# Editing a nanobody against a sigma factor-like helix-turn-helix protein

The target is a sigma factor-like helix-turn-helix DNA-binding protein from Actinomycetes, possibly a single domain of it.

Target sequence: MEAHHDSNPLDRVHINDVLERLSTPHREVLTLRAWGLNEEEMAETLHLPVGTVRSRLHRARRCFQEAWYPSAA

Starting nanobody, numbered sequentially along the chain: QVQLVESGGGLVQAGGSLRLSCAASGIISSSYSMGWYRQAPGKERELVAGINLGTGLTYYADSVKGRFTISRDNAKNTVYLQMNSLKPEDTAVYYCAAVNVYRLGYGYWGQGTQVTVSS

Predicted complex (target, then binder):
Amino acid sequence: MEAHHDSNPLDRVHINDVLERLSTPHREVLTLRAWGLNEEEMAETLHLPVGTVRSRLHRARRCFQEAWYPSAA
Amino acid sequence: QVQLVESGGGLVQAGGSLRLSCAASGIISSSYSMGWYRQAPGKERELVAGINLGTGLTYYADSVKGRFTISRDNAKNTVYLQMNSLKPEDTAVYYCAAVNVYRLGYGYWGQGTQVTVSS
Repeated sequence: MEAHHDSNPLDRVHINDVLERLSTPHREVLTLRAWGLNEEEMAETLHLPVGTVRSRLHRARRCFQEAWYPSAA
Repeated sequence: QVQLVESGGGLVQAGGSLRLSCAASGIISSSYSMGWYRQAPGKERELVAGINLGTGLTYYADSVKGRFTISRDNAKNTVYLQMNSLKPEDTAVYYCAAVNVYRLGYGYWGQGTQVTVSS
């Protein structure tokens, strides 16, 4: 059981490390998602097929998850 | 912690303009994006415009495209919403938010500023 999620004093340093691991396309889809856009709205905004947005969003979430919560030591 | 303070709301006639400001206290990292949301009585809060401070990516809802412009002051953690050609349907409480790009549900919200557009 990890200690605490997002109020940890180390969150600021860890976030910078996570950002360096995410590509610009991954950061863009996460930004639009955070604003509340659905996948069709994301696709229109980015000029991409909806399927591409879905797969990119899925990968971006997994990359963030793996970088934020690495495997237990 | 970060506090957001909105200003610039008020009463205006249809066709008029207002400029909203959102001043952020404290440091907002590049993991947050700024957005303006609005909520009319009896309706759910909706995104109006957003700007990612790290990438510069902007977004506008279809209902405001061509009429509203989001911008930022590079030095002051302040974002603005210039609202032109206002319509009665733009009447709402407008909220500034800083939302975490990577962790949904984490963010800071202002207290809101009323915008009322009379016909």

All structures and binding effects here are computed estimates that only experiments could confirm.

## CDR1 and CDR2 beside target I15 and W35

With S31D and M34F in CDR1, the binder is expected to bind much more tightly. The starting nanobody has no reliable pose, whereas this variant docks with D31 against target I15 and the backbone of F34 hydrogen-bonded to target W35. That bond needs no particular side chain, so the ring may help by shaping the loop, though neither edit is tested alone. This variant becomes the reference, the design on which further edits are made.

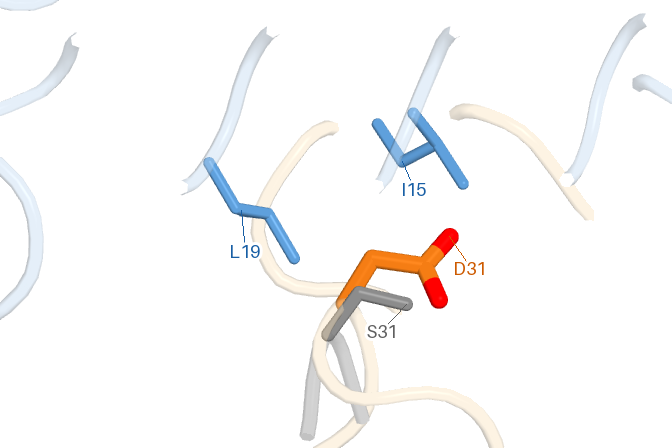
S31D near target I15 and L19, with the old side chain gray, the new one orange and target residues blue. Each close-up shows one of several predicted models, with close polar atoms joined by dashes; the discussion ignores those that don't recur across predictions.

Against the reference, the variant with S30Y and Y59L likely loses on binding. Y30 only grazes target N16 and L19, as serine does. In CDR2, Y59 rests on target W35, L37 and T45, but the shorter leucine misses T45, and binder L57 loses target L32. Thinner packing may explain the loss, and both edits are dropped.

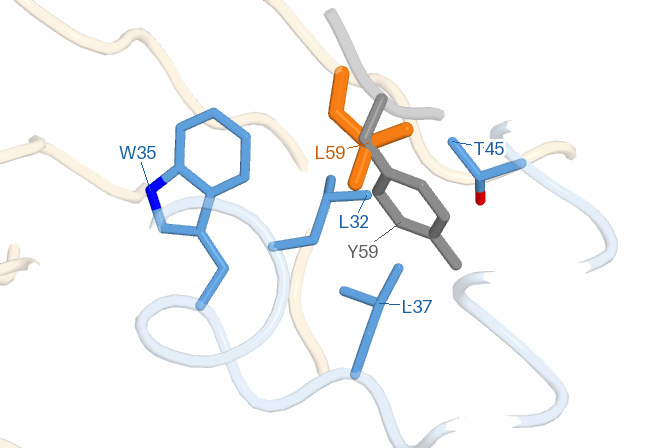
Y59L beside target L32, W35, L37 and T45.

If G50W and Y106H are introduced, the predicted verdict for binding is severe impairment. No dependable pose remains. In the reference, CDR2's G50 lightly touches target W35, and CDR3's Y106 brushes target H4 and D6. A bulky indole in place of glycine could crowd W35, and the reference stands.

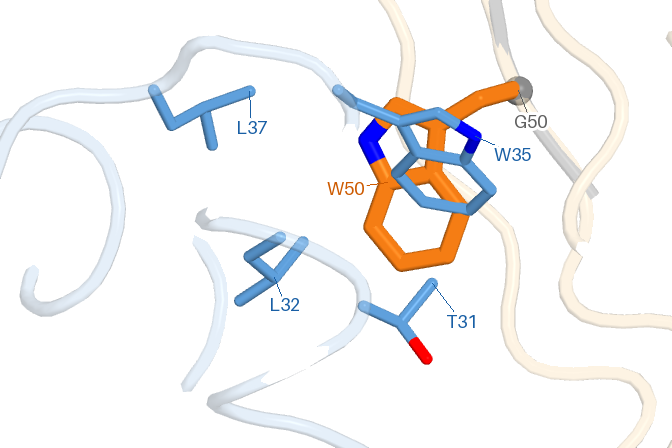
G50W near target T31, L32, W35 and L37, with the variant overlaid on the reference pose.

With S30F, F34L, Y59L and N100S, the binder is expected to bind far less tightly. It no longer docks convincingly. The variant removes the ring at binder position 34 and again shortens Y59, while S30 and CDR3's N100 have only faint contacts to lose. The blame cannot be divided, and none of the edits is kept.

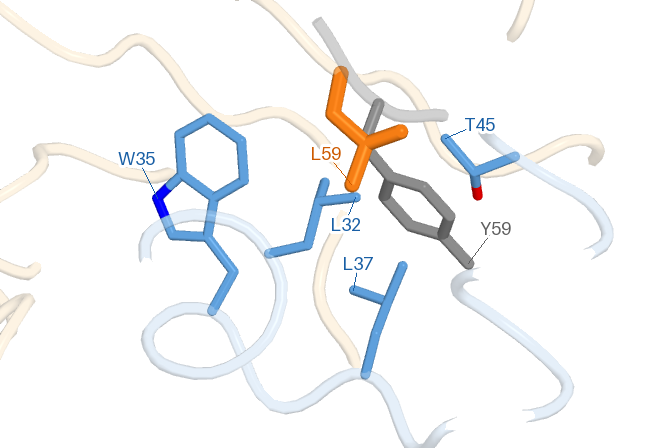
Y59L among target L32, W35, L37 and T45.

## CDR3 and its neighbors around target L19 and F64

Against the reference, the combination of S33E, T58G, Y102R and G105A likely loses heavily on binding. Its placement becomes uncertain. CDR3's Y102 normally lies on target L19, L22, L30 and F64, a hydrophobic patch ill suited to charged arginine. Glutamate also replaces the small S33 against target W35, while binder T58 and G105 have no lasting contacts. The variant is discarded.

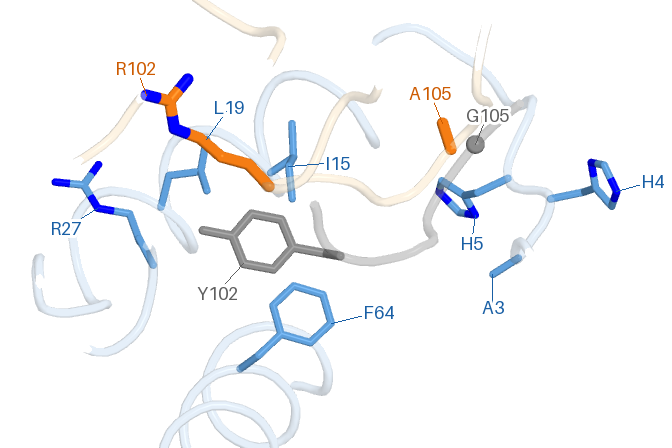
Y102R and G105A near target H4, L19, R27 and F64, overlaid on the reference pose.

If L57I and Y102N are introduced, the predicted verdict is a large impairment of binding. No credible pose emerges. Asparagine is small and polar for the patch that Y102 covers, and isoleucine, branching closer to the backbone, may not reproduce L57's fit against target E28, T31, L32 and W35. The reference keeps both residues.

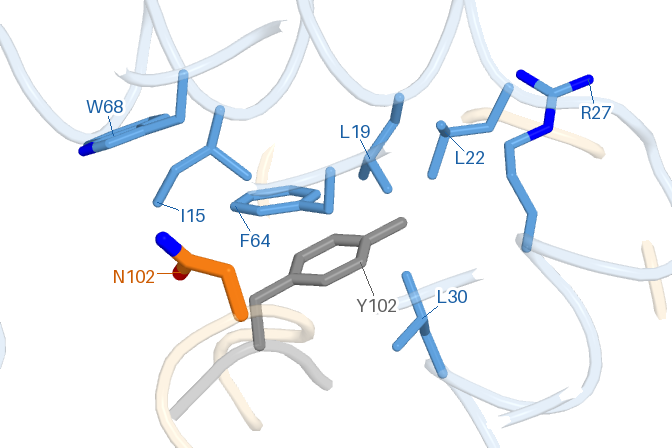
Y102N amid target L19, L22, L30 and F64.

With L104I and G107S in CDR3, the binder is expected to bind more tightly. L104 lies against target F64 and W68, but I104 sits on target R33 instead. S107 brushes target H4, where glycine makes no regular contact, and binder Y102 gains a hydrogen bond to target R27. These shifts suggest that the loop settles differently, and the variant becomes the reference.

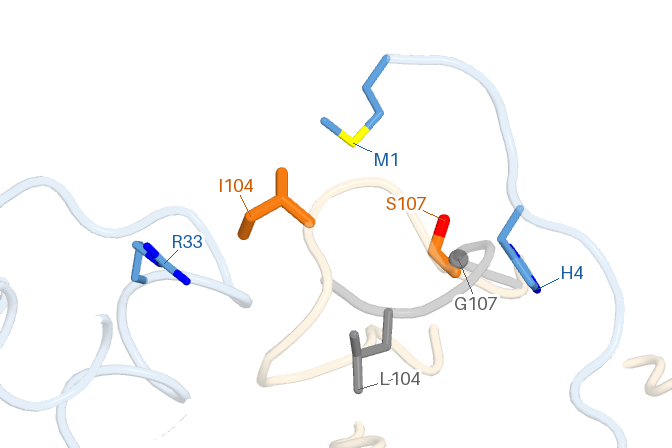
L104I and G107S near target M1, H4 and R33, with the earlier binder overlaid on the variant's pose.

Against this reference, the pair G50N and Y102T likely loses badly on binding. The docking is no longer trustworthy. Threonine is probably too short to cover the hydrophobic patch or reach target R27 as Y102 does, and asparagine adds bulk beside target W35. Neither edit is retained.

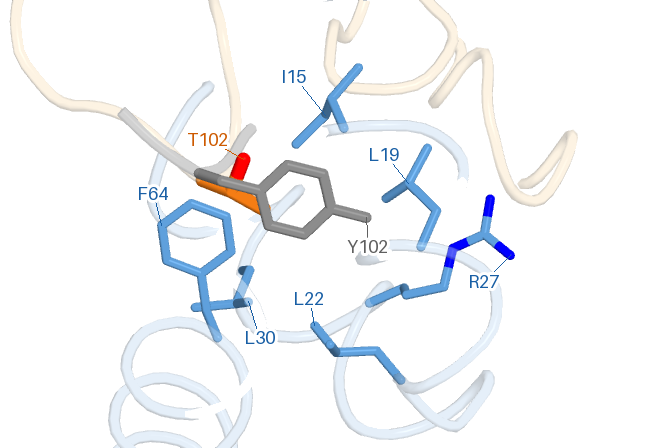
Y102T near target L19, L22, R27, L30 and F64, overlaid on the reference pose.

If S33W, Y59F, G105K and S107Y are introduced, predicted binding is strongly impaired. The model finds no secure pose. Large side chains replace binder S33, which meets target W35, and binder G105 and S107, which skim target E2 and H4. Crowding is plausible, and it obscures any effect of removing Y59's hydroxyl. The reference is unchanged.

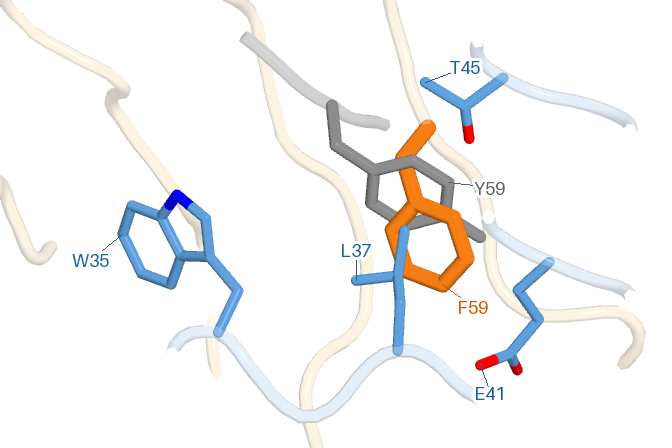
Y59F beside target W35, L37, E41 and T45.

With T55S and N100E, the binder is expected to bind much less tightly. CDR2's T55 leans on target R27 and E28, whereas serine, lacking the methyl group, only grazes R27. Binder Y102 also loses its hydrogen bond to R27. E100 remains as marginal to target A34 as asparagine, though its charge could still matter. Both edits are set aside.

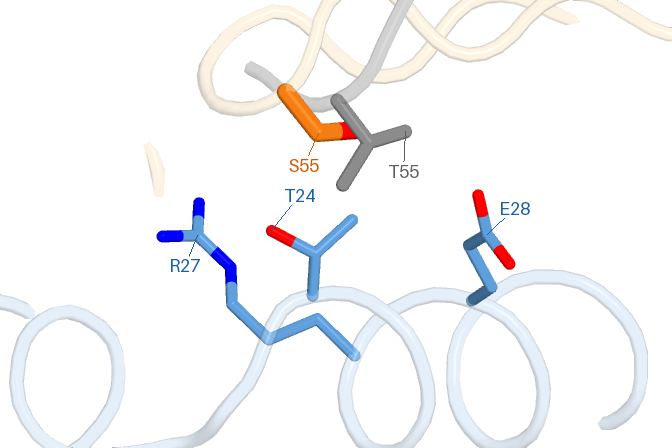
T55S next to target T24, R27 and E28.

Against the reference, the variant with S30P, F34Y, Y102F and Y106N likely wins on binding. P30 trades serine's hydrogen bond to target N16 for nonpolar contact with target I15 and L19. F102 gives up the bond to target R27 but still covers the hydrophobic patch, and Y34 keeps the backbone bond to target W35. N106 loses tyrosine's contact with target H4, while binder I104 gains target A34. Added hydrophobic packing seems to outweigh the lost bonds, and all four edits enter the reference.

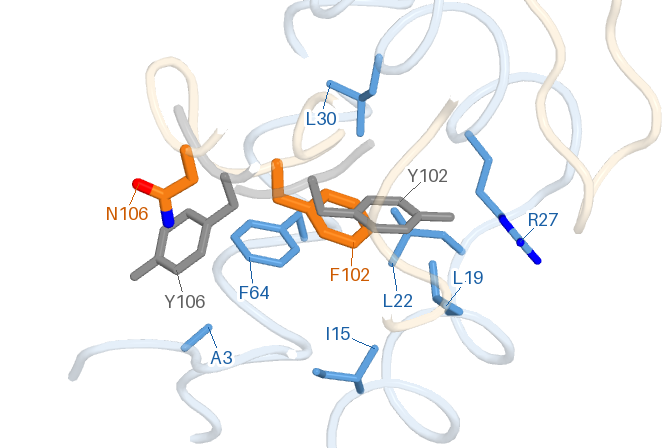
Y102F and Y106N near target L19, L22, R27, L30 and F64.

## The loops around target R33, A34 and W35

If Y34R and L57S are introduced, the predicted verdict for binding is major impairment. The variant has no well-defined pose. Serine cannot supply the nonpolar surface that L57 offers target T31, L32 and W35, and arginine replaces a ring with a flexible, charged chain at the residue whose backbone holds W35. Neither edit carries forward.

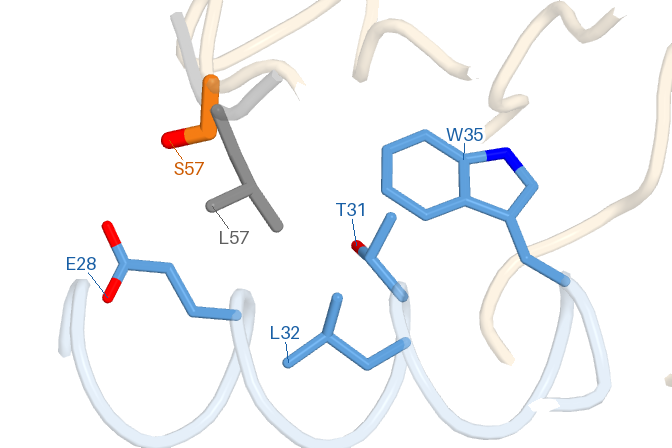
L57S near target E28, T31, L32 and W35, overlaid on the reference pose.

With S33H and G50S, the binder is expected to bind far less tightly. Once more it cannot be placed with confidence. Both edits enlarge small residues that touch target W35. Every variant so far that enlarges either one loses its pose, which suggests little spare room, although other edits always accompany the change. The reference stays.

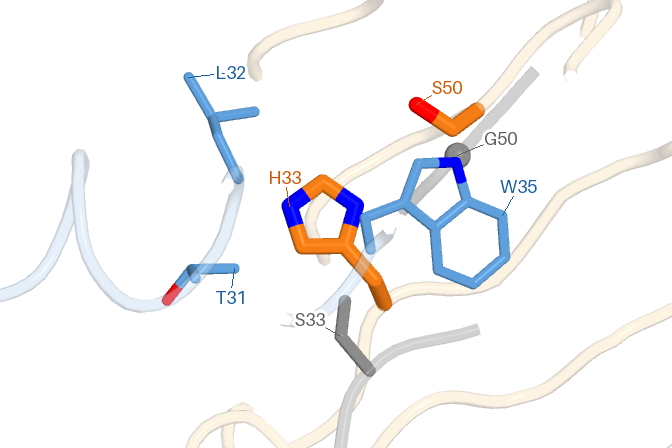
S33H and G50S around target T31, L32 and W35.

Against the reference, the pair Y32I and Y34M likely loses by a wide margin on binding. Neither tyrosine nor isoleucine at binder position 32 makes a persistent contact, and M34 preserves the backbone bond to target W35. Yet binder I104 comes away from target R33 and A34. CDR1's rings may therefore support CDR3 indirectly, and both tyrosines are retained.

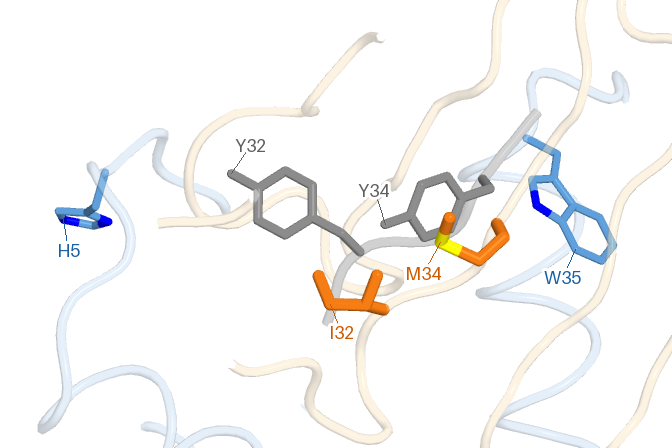
Y32I and Y34M with target H5 and W35.

If T55S and I104W are introduced, binding is predicted to suffer greatly. S55 loses threonine's contact with target R27, and W104 fails to take over isoleucine's place on target R33 and A34, perhaps because it is too large. Target L32 passes from binder L57 to Y59, which evidently does not compensate. The variant is dropped.

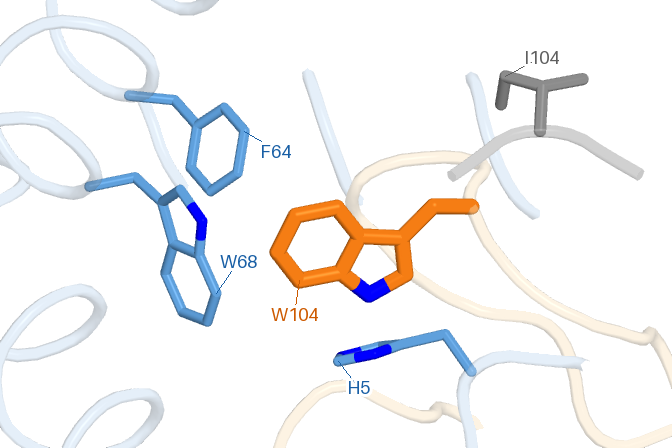
I104W near target H5, F64 and W68, with the reference binder overlaid on the variant's pose.

With S29E, S33N, G35Y and F102Y, the binder is expected to bind much less tightly. No reliable pose survives. Tyrosine at binder position 102 docks well in earlier references, so suspicion falls more on enlarging binder S33 and G35, both next to target W35. S29E also puts a charge near target I15. None of these edits is kept.

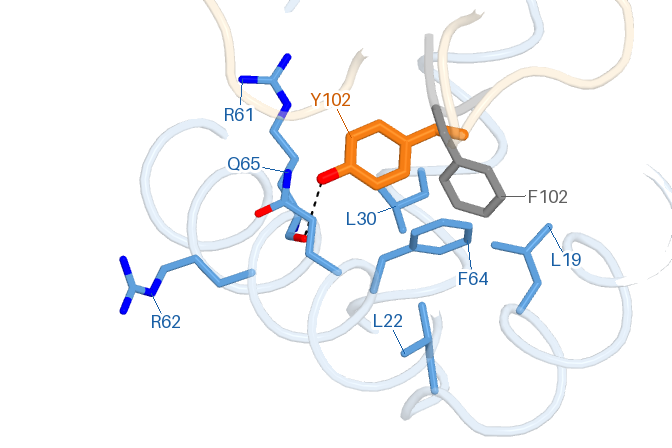
F102Y among target L19, L22, L30 and F64.

Against the reference, the variant with Y34V and V99M likely loses substantially on binding. V34 keeps the backbone bond to target W35, and CDR3's M99 touches target A34 as valine does. An unfavorable approach between binder D62 and target E44, both acidic, even disappears. The contacts do not explain this result, although it fits a preference for a ring at binder position 34. The reference holds.

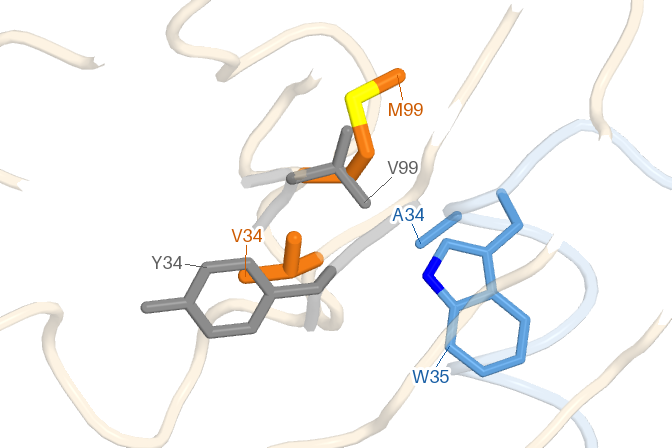
Y34V and V99M beside target A34 and W35.

## The edges at target R27 and W68

If T55I and R103F are introduced, the predicted verdict for binding is improvement. I55 extends threonine's contact with target R27 to T24 and E28, though binder L57 lets go of E28. In CDR3, R103 only skims target A3, F64 and W68, whereas F103 settles against target H4, F64 and W68. Both edits add nonpolar surface, and either or both may produce the gain. They are carried forward.

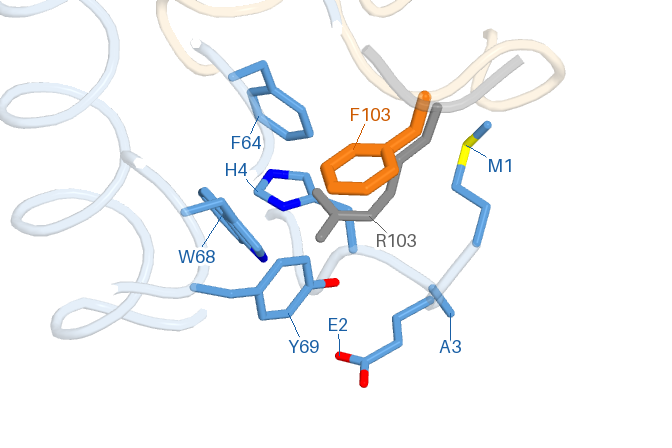
R103F beside target A3, H4, F64 and W68.

## The whole interface

This last variant is the best overall, with a confidently modelled interface and far better predicted binding than the start. It carries S30P, S31D, M34Y, T55I, Y102F, R103F, L104I, Y106N and G107S.

Final sequence: QVQLVESGGGLVQAGGSLRLSCAASGIISPDYSYGWYRQAPGKERELVAGINLGIGLTYYADSVKGRFTISRDNAKNTVYLQMNSLKPEDTAVYYCAAVNVFFIGNSYWGQGTQVTVSS

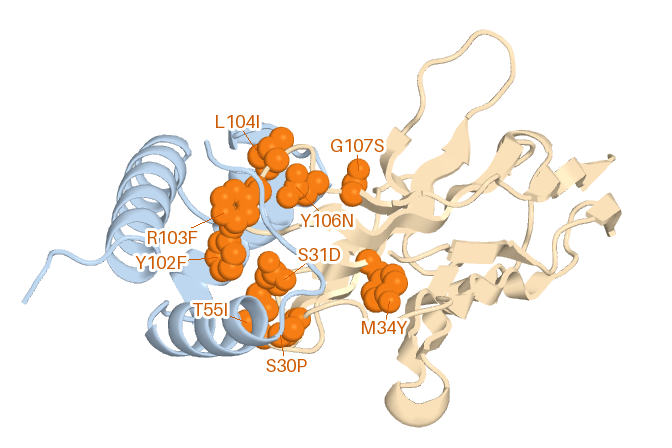
The final complex, with the target pale blue, the binder pale orange and side chains that differ from the start as orange spheres.

Because every variant combines edits, preferences at single positions remain inferences. The predictions favor hydrophobic cover for the target's helices: an aromatic residue at binder position 102 on target L19, L22, L30 and F64, with F103 against target F64 and W68. They also favor compact nonpolar side chains nearby, with P30 on target I15 and L19, I55 on target T24, R27 and E28, and I104 on target R33 and A34.

Target W35 is the other center of the modelled interface. Binder L47, L57 and Y59 lie against it, S33 and the backbone of Y34 hydrogen-bond to it, and framework Y37 bonds to its backbone. Binder N52 and Y108 add hydrogen bonds to target T31 and D6.

The predictions favor keeping a ring at binder position 34, leucine at 57, tyrosine at 59 and small residues at 33, 35 and 50. They argue against small polar or charged residues at binder position 102, serine at 55 and tryptophan at 104.